# Fitting antibody loops to the thyroglobulin type-1 domain of SMOC1

How does an antibody grip a surface where aromatic rings lie among polar loops? Rings offer area to bury, but each polar group covered along with them loses its water and needs a new partner. This is the problem posed by the thyroglobulin type-1 domain of mouse SPARC-related modular calcium-binding protein 1 (SMOC1).

Target sequence: QSKCRLERAQALEQAKKPQEAVFVPECGEDGSFTQVQCHTYTGYCWCVTPDGKPISGSSVQNKTPVC

Starting antibody Fv: VH: EVQLVESGGGLVQPGGSLRLSCAASGFTLSDNLMNWVRQAPGKGLEWVGEIFSVGGFETTHYAESVKGRFTISRDDSKNSLYLQMNSLKTEDTAVYYCARPNVPIPGTSGGGIGEEPWGQGTTVTVSS VL: DIVMTQTPLSLSVTPGQPASISCKSSQSLVNSEGRSVLNWVLQKPGQSPQRLIYEASNRDSGVPDRFSGSGSGTDFTLKISRVEAEDVGVYYCMQSSGGATFGQGTKLEIK

Predicted starting complex, target first:
């Protein structure tokens, strides 16, 4: 399993806890992190490297960042 | 039980500084969006600023009225949020609340959201 | 900056009668998933604020079903089908799509 799919599966399991707001990463068809990651309910989106590392200064709210 | 407790308010002169604290229990402050909101005497609620973190990434945003004077930070080892207020003005006089805006928990439809804790507030009075 | 406008700013209601509060935003509150990021918050006298409605129409846990929210995009409504004495307070609409901003508040009183 790719790093992204493993982290996604772990996040989905943790998201079952009612008091924790857990970010769930988005993976492409090849199992890599998609360049744009979003936290759905806050509307924040940001850019990541292929291994999922956030790129400083890339976050925007309710918009898609240019990566 | 989720809970937020504000502290650090007091009387300060214009141009002074004050640091407010917000201690969280029942949930982890990291990976959350957290707000500071204030309410001047007899007035409505006014958003002051926010801090959002996820996966080691952190960003802050501020209302124009406080930008450059106020700084939001967090200390994960103490599960606490802070508001550093500098160059205080009389119009900063208010009750200050920290709050977690309720964000629906991913993977639940309509009924599974986290609680929306607001603290009891801490009073800041800026007066000469 | 997103401006939130509430009407009316004050309501005086006979117990058992309905109440309705309107909220308009200066910009669409629809997020990338098509959901409106609009909350309704009640501040009862002497208390901290508490959320009643999230994403325009979803009741928070423990909120009576006489409270209902509706609307999308820029126009939103909170309705109370039968006002009770415990409903007294100031109601705010609040957007959280880009920073947070509050409406001016609507004070609900019992006649």
């Amino acid at each position: 399993q790719s790093k992204c799919r493993l982290e996604r599966a772990q996040a989905l399991e943790q998201a079952k806890k009612p008091q924790e707001a857990v970010f769930v990463p988005e993976c492409g068809e090849d199992g890599s992190f998609t360049q744009v990651q979003c936290h759905t309910y806050t509307g924040y989106c940001w850019c990541v490297t292929p291994d999922g590392k956030p790129i400083s200064g890339s976050s925007v709210q309710n918009k898609t960042p240019v990566c | 039980e989720v809970q937020l407790v504000e502290s650090g308010g007091g009387l300060v002169q214009p141009g002074g500084s004050l640091r407010l604290s917000c201690a969280a229990s029942g949930f982890t402050l990291s990976d959350n969006l957290m707000n500071w909101v204030r309410q001047a005497p007899g007035k409505g609620l006014e958003w002051v600023g926010e801090i959002f973190s996820v996966g080691g990434f952190e960003t802050t945003h501020y209302a124009e009225s406080v930008k450059g004077r106020f700084t939001i930070s967090r200390d994960d080892s103490k599960n606490s949020l802070y508001l550093q207020m500098n160059s205080l003005k009389t119009e900063d006089t208010a009750v200050y609340y920290c709050a977690r805006p309720n964000v629906p928990i991913p993977g639940t439809s309509g009924g599974g959201i986290g609680e929306e804790p607001w603290g009891q507030g801490t009073t800041v009075t800026v007066s000469s | 900056d997103i401006v939130m406008t509430q009407t009316p700013l004050s309501l005086s209601v006979t117990p058992g009668q309905p109440a309705s509060i309107s909220c308009k935003s200066s910009q669409s509150l629809v997020n990338s998933e098509g959901r409106s990021v609009l909350n309704w918050v009640l501040q009862k006298p002497g208390q901290s604020p508490q959320r009643l409605i999230y994403e325009a129409s979803n009741r928070d846990s423990g909120v009576p079903d006489r409270f209902s929210g509706s609307g999308s995009g820029t126009d939103f409504t909170l309705k109370i089908s039968r006002v009770e004495a415990e409903d007294v307070g100031v109601y705010y609409c609040m957007q959280s799509s880009g920073g947070a901003t509050f409406g001016q508040g609507t004070k609900l009183e019992i006649k």

All structures and binding outcomes here are computed predictions, not measurements. The prefixes H: and L: mark the antibody's heavy and light chains, and residues without a prefix belong to the target. Numbering runs sequentially along each chain and follows no antibody scheme. Each mutant is built on the baseline, the best design so far, and compared with it.

## The heavy-chain loops and CDR-L3

The first mutant, H:V103H, puts a polar ring in place of a small branched side chain in CDR-H3. The starting antibody cannot be placed reliably on the target, so the valine's partners are unknown. Predicted binding is essentially unchanged, and valine stays. The mutant's placement is uncertain too.

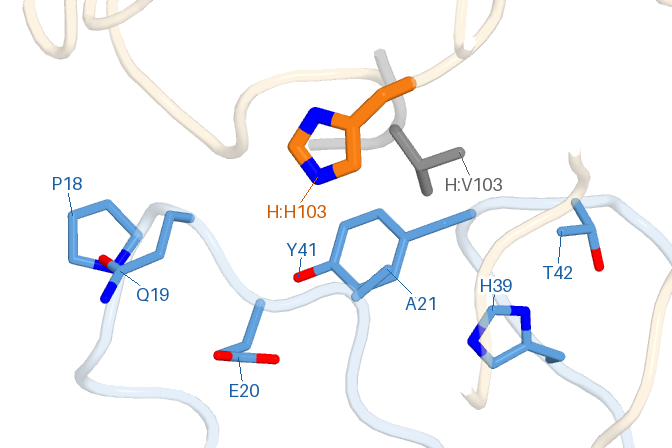
H:V103H with target residues including Q19, H39 and Y41, showing the old side chain in gray, the new one in orange and the target's residues in blue. The close-ups each come from a single predicted structure, whose polar contacts are dashed; some don't hold up in repeat predictions, and the text doesn't count them.

Next door, H:P104L exchanges a rigid proline, also without assignable contacts, for leucine. The mutant scores level with the baseline and is set aside. No dependable binding geometry emerges.

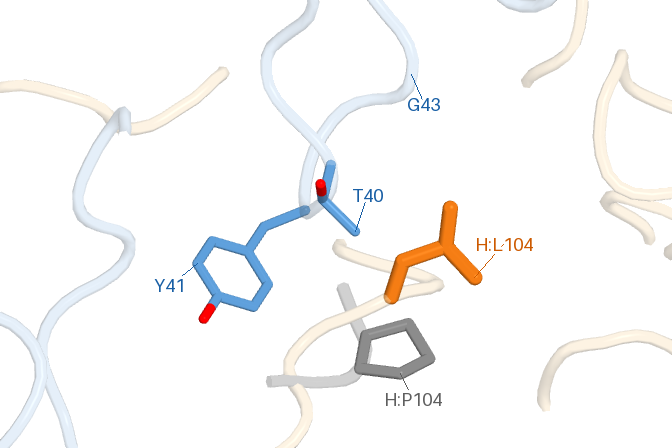
H:P104L with target T40, Y41 and G43, the old binder overlaid on the new pose.

In CDR-H2, H:T59Q lengthens a polar side chain whose partners are likewise undefined. Predicted affinity is lower, so threonine remains. With neither complex trustworthy, contacts cannot explain the drop.

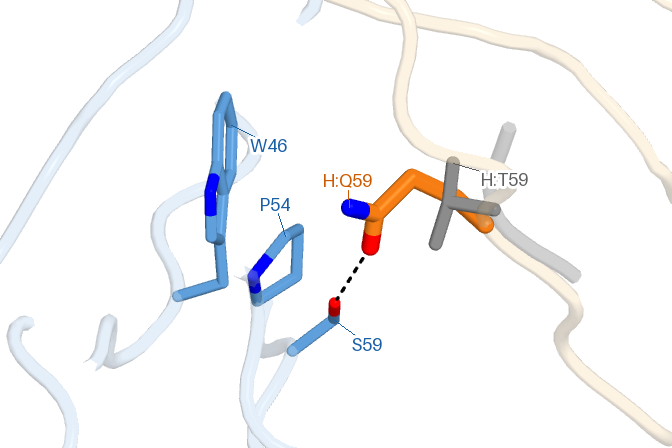
H:T59Q with target W46, P54 and S59, the old binder overlaid on the new pose.

H:V103W, H:E115N and L:G99V together add bulk to CDR-H3 and CDR-L3 and remove a negative charge, all at positions with unknown contacts. The combination is expected to hurt and is dropped. Its placement is unresolved, and no single substitution can be blamed.

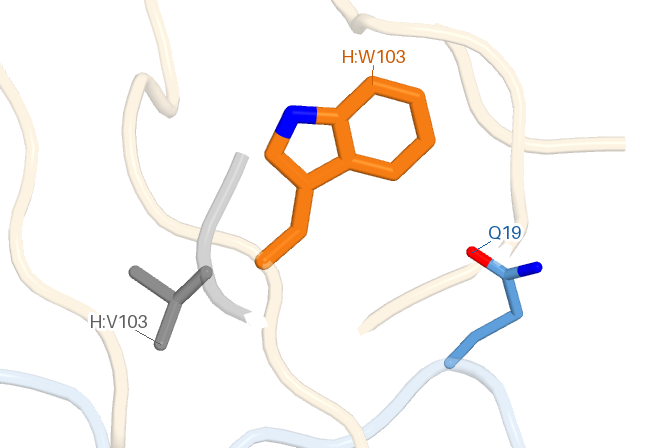
H:V103W with target Q19, the old binder overlaid on the new pose.

L:S97Y replaces a CDR-L3 serine, which has no established partner, with tyrosine. Predicted binding is improved, and this mutant becomes the baseline. The antibody now takes up a credible position, with L:Y97 resting against target N62 and hydrogen-bonding to it through the tyrosine's backbone. Serine has the same backbone groups, so the likely advantage is the ring, which offers a broad surface for the asparagine to lie against.

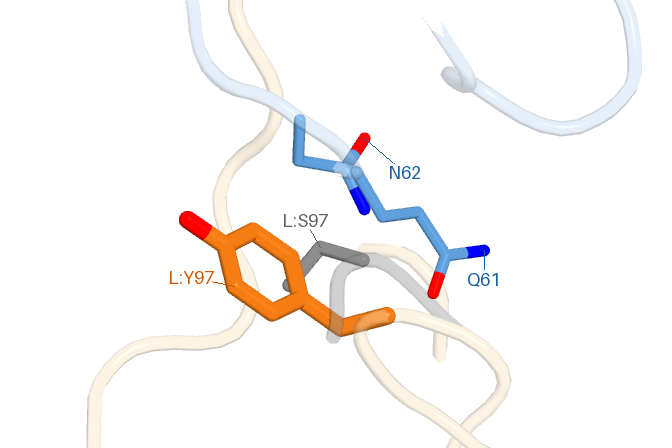
L:S97Y with target Q61 and N62.

## CDR-H3 and the CDR1 loops

On this baseline, H:P104N changes a proline that only grazes target Y41. Predicted affinity holds steady, and proline stays. The asparagine hydrogen-bonds to the backbone of T40, its own backbone pairs with that of Y41, and CDR-H1 gains contacts with Q19, E20 and Y44. The new hydrogen bonds may only repay the cost of displacing water.

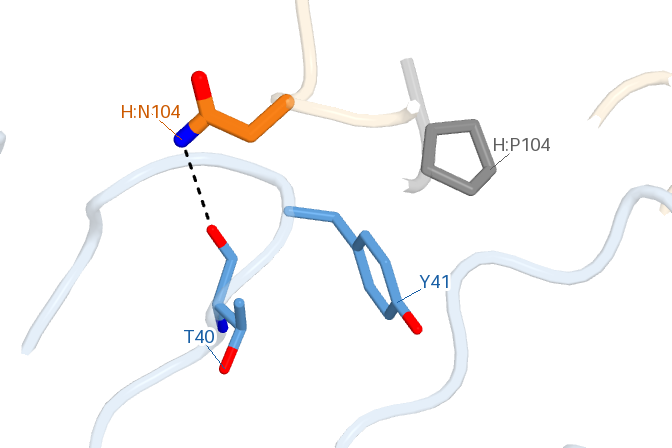
H:P104N with target T40 and Y41, the old binder overlaid on the new pose.

The next mutant combines H:T28N, H:D31I and L:N31L. In CDR-H1, H:T28 brushes target E20 and H:D31 lightly meets A21, F23 and H39, while L:N31 in CDR-L1 sits against N62. The mutant scores below the baseline and is discarded. Its binding geometry becomes uncertain, and this comparison alone cannot say which substitution is responsible.

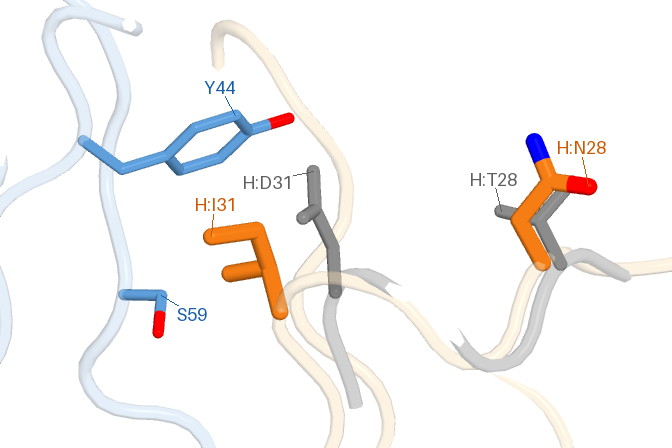
H:D31I and H:T28N with target Y44 and S59, the old binder overlaid on the new pose.

H:P104L returns, now alongside L:Y97, where the proline skims Y41. The substitution is expected neither to help nor to hurt, and is not kept. Leucine forms a main-chain hydrogen bond with the Y41 backbone, and CDR-H1 gains packing against A21, V22 and Y44. However, H:I105 loses its packing with Y41, and H:V2 and H:R100 let go of Q19, so gains and losses plausibly cancel.

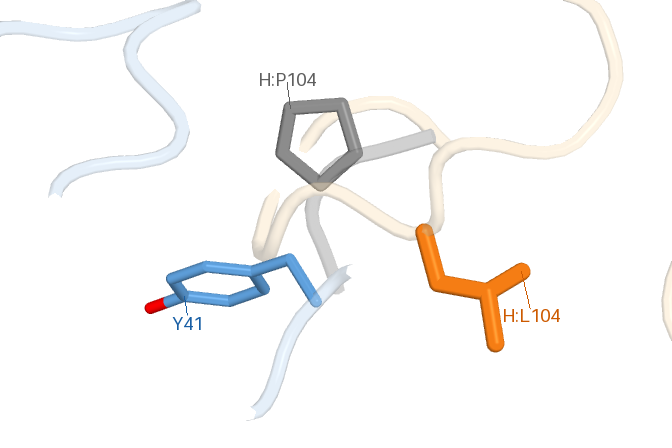
H:P104L with target Y41, the old binder overlaid on the new pose.

Taken alone, L:N31L swaps the amide lying against N62 for a hydrocarbon of similar size. Predicted binding is about the same, and the baseline stands. Leucine keeps the N62 contact, suggesting that size matters more than polarity here. Elsewhere, H:N102 and H:I113 engage Y41 in place of H:I105.

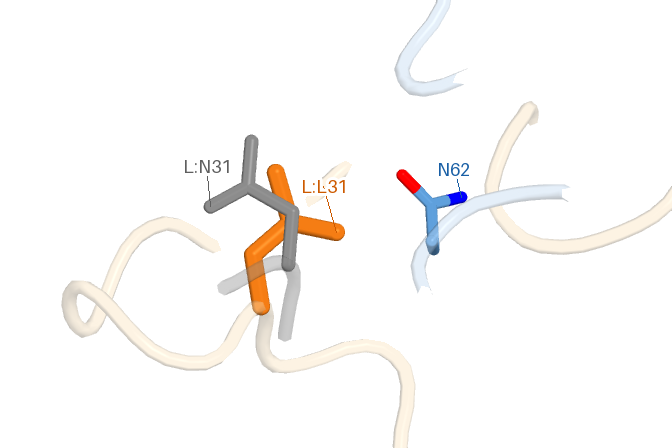
L:N31L with target N62.

H:D31I by itself puts a branched, nonpolar side chain where aspartate lightly meets A21, F23 and H39. Predicted affinity is far lower, so aspartate stays. The antibody can no longer be placed with confidence. A position so lightly engaged is probably partly exposed to water and may prefer a polar group. This substitution is also a likely contributor to the decline of the earlier mutant that contains it.

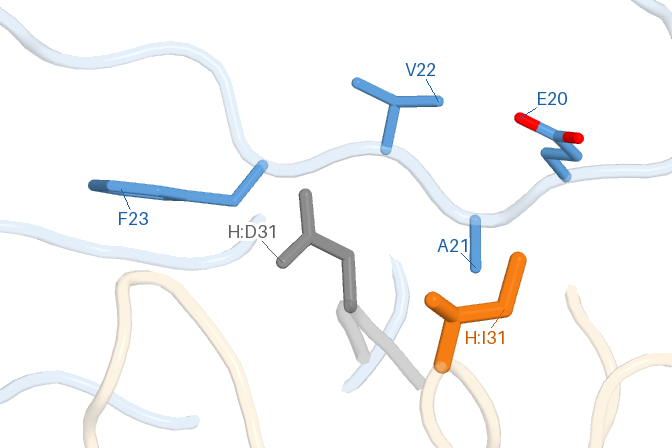
H:D31I with target E20, A21, V22 and F23.

H:P104S brings a small hydroxyl side chain to the proline's spot at the edge of Y41. It scores on a par with the baseline and is not carried forward. Serine makes only glancing contact with T40 and Y41, although CDR-H1 gains hydrogen bonds to E20 and F23. With proline, asparagine, leucine and serine faring alike, this position appears permissive.

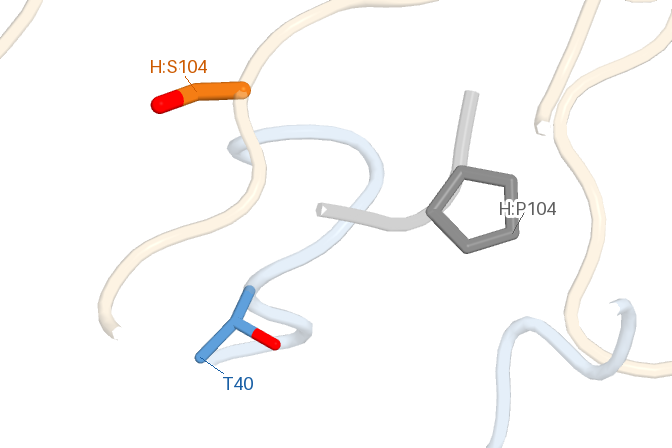
H:P104S with target T40, the old binder overlaid on the new pose.

## CDR-H2 and the surrounding rim

H:F52W enlarges a CDR-H2 ring nestled among target H39, T42, Y44 and W46. The substitution is expected to reduce affinity, and phenylalanine is retained. The mutant has no reliable placement, but a reasonable inference is that tryptophan is too large for a space bounded by the target's strands.

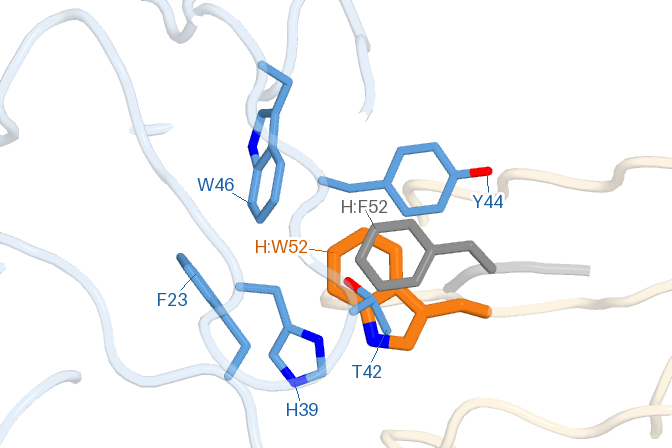
H:F52W with target F23, H39, T42, Y44 and W46.

H:D31N, H:P104L and L:G98D jointly alter lightly engaged positions: H:D31 beside A21, F23 and H39, H:P104 beside Y41, and L:G98 beside Q61. Predicted affinity is higher, and all three enter the baseline. Their own contacts remain faint. Elsewhere, H:T59 gains a hydrogen bond to S59 and H:T108 meets P18, while H:V2 and H:R100 release Q19 and H:H61 leaves Y44. These shifts do not clearly explain the gain. H:P104L is neutral alone, so the benefit may come from either of its companions or from the combination.

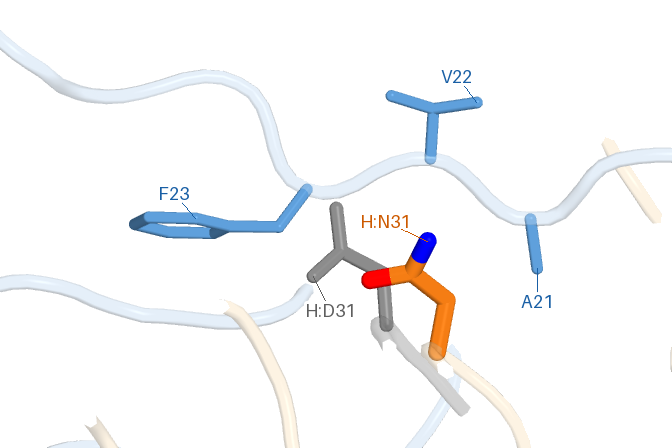
H:D31N with target A21, V22 and F23.

H:G56P replaces a flexible CDR-H2 glycine that just reaches target P54. The mutant scores above the baseline and takes its place. The new proline lies against P54 and H:L104 settles onto Y41, though H:T108 loses P18. Proline probably contributes both a nonpolar surface and a stiffer loop, which has less freedom to give up on binding.

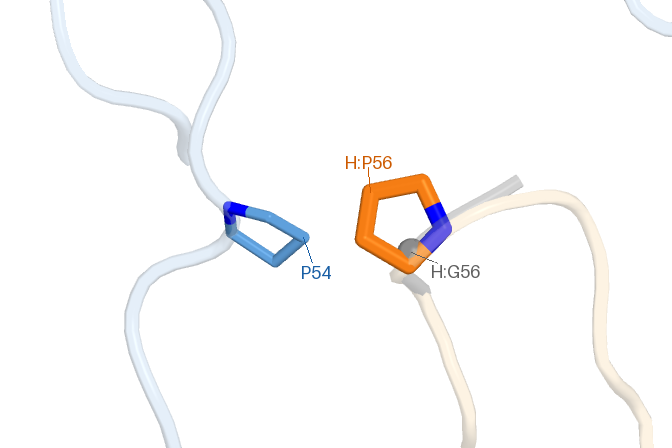
H:G56P with target P54.

## The interface as a whole

The best design carries H:D31N, H:G56P, H:P104L, L:S97Y and L:G98D. Its predicted binding is greatly improved over the start, although confidence in the modelled interface is only moderate.

Final antibody Fv: VH: EVQLVESGGGLVQPGGSLRLSCAASGFTLSNNLMNWVRQAPGKGLEWVGEIFSVGPFETTHYAESVKGRFTISRDDSKNSLYLQMNSLKTEDTAVYYCARPNVLIPGTSGGGIGEEPWGQGTTVTVSS VL: DIVMTQTPLSLSVTPGQPASISCKSSQSLVNSEGRSVLNWVLQKPGQSPQRLIYEASNRDSGVPDRFSGSGSGTDFTLKISRVEAEDVGVYYCMQSYDGATFGQGTKLEIK

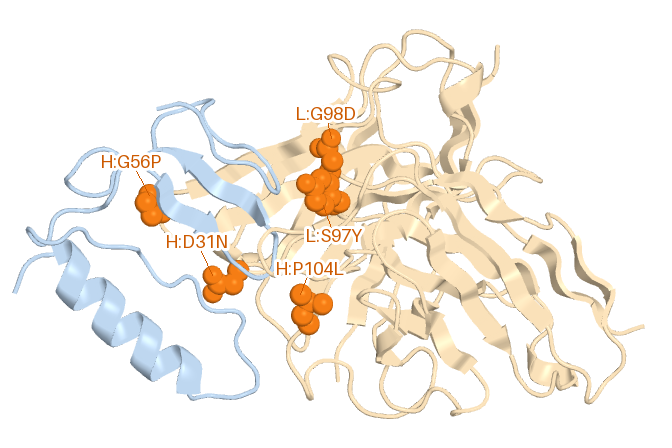
The whole final complex, with the target in pale blue, the binder in pale orange and side chains that differ from the start as orange spheres.

The predictions favor a binder that covers the target's aromatic strands and nearby loops with closely fitting nonpolar side chains from CDR-H2. H:F52 lies against H39, T42 and Y44, H:V54 against F23 and W46, H:P56 against P54, and H:F57 against W46, P54 and S59. Polar partners complete this patch, with H:E50 hydrogen-bonding to Y44 and H:T59 to S59.

Around that core, they favor tyrosine at L:97 to hold N62 through packing and hydrogen bonds, next to a backbone bond from L:G99 to Q61. H:L104 and H:I105 cover Y41, though H:104 tolerates varied chemistry, and a small polar residue suits H:31 beside A21.

The predictions argue most strongly against isoleucine at H:31. They also disfavor tryptophan at H:52 and, at least in the starting design, glutamine at H:59. Overall, they favor keeping the aromatic core snug without enlarging H:F52, and leaving its CDR-H1 rim polar.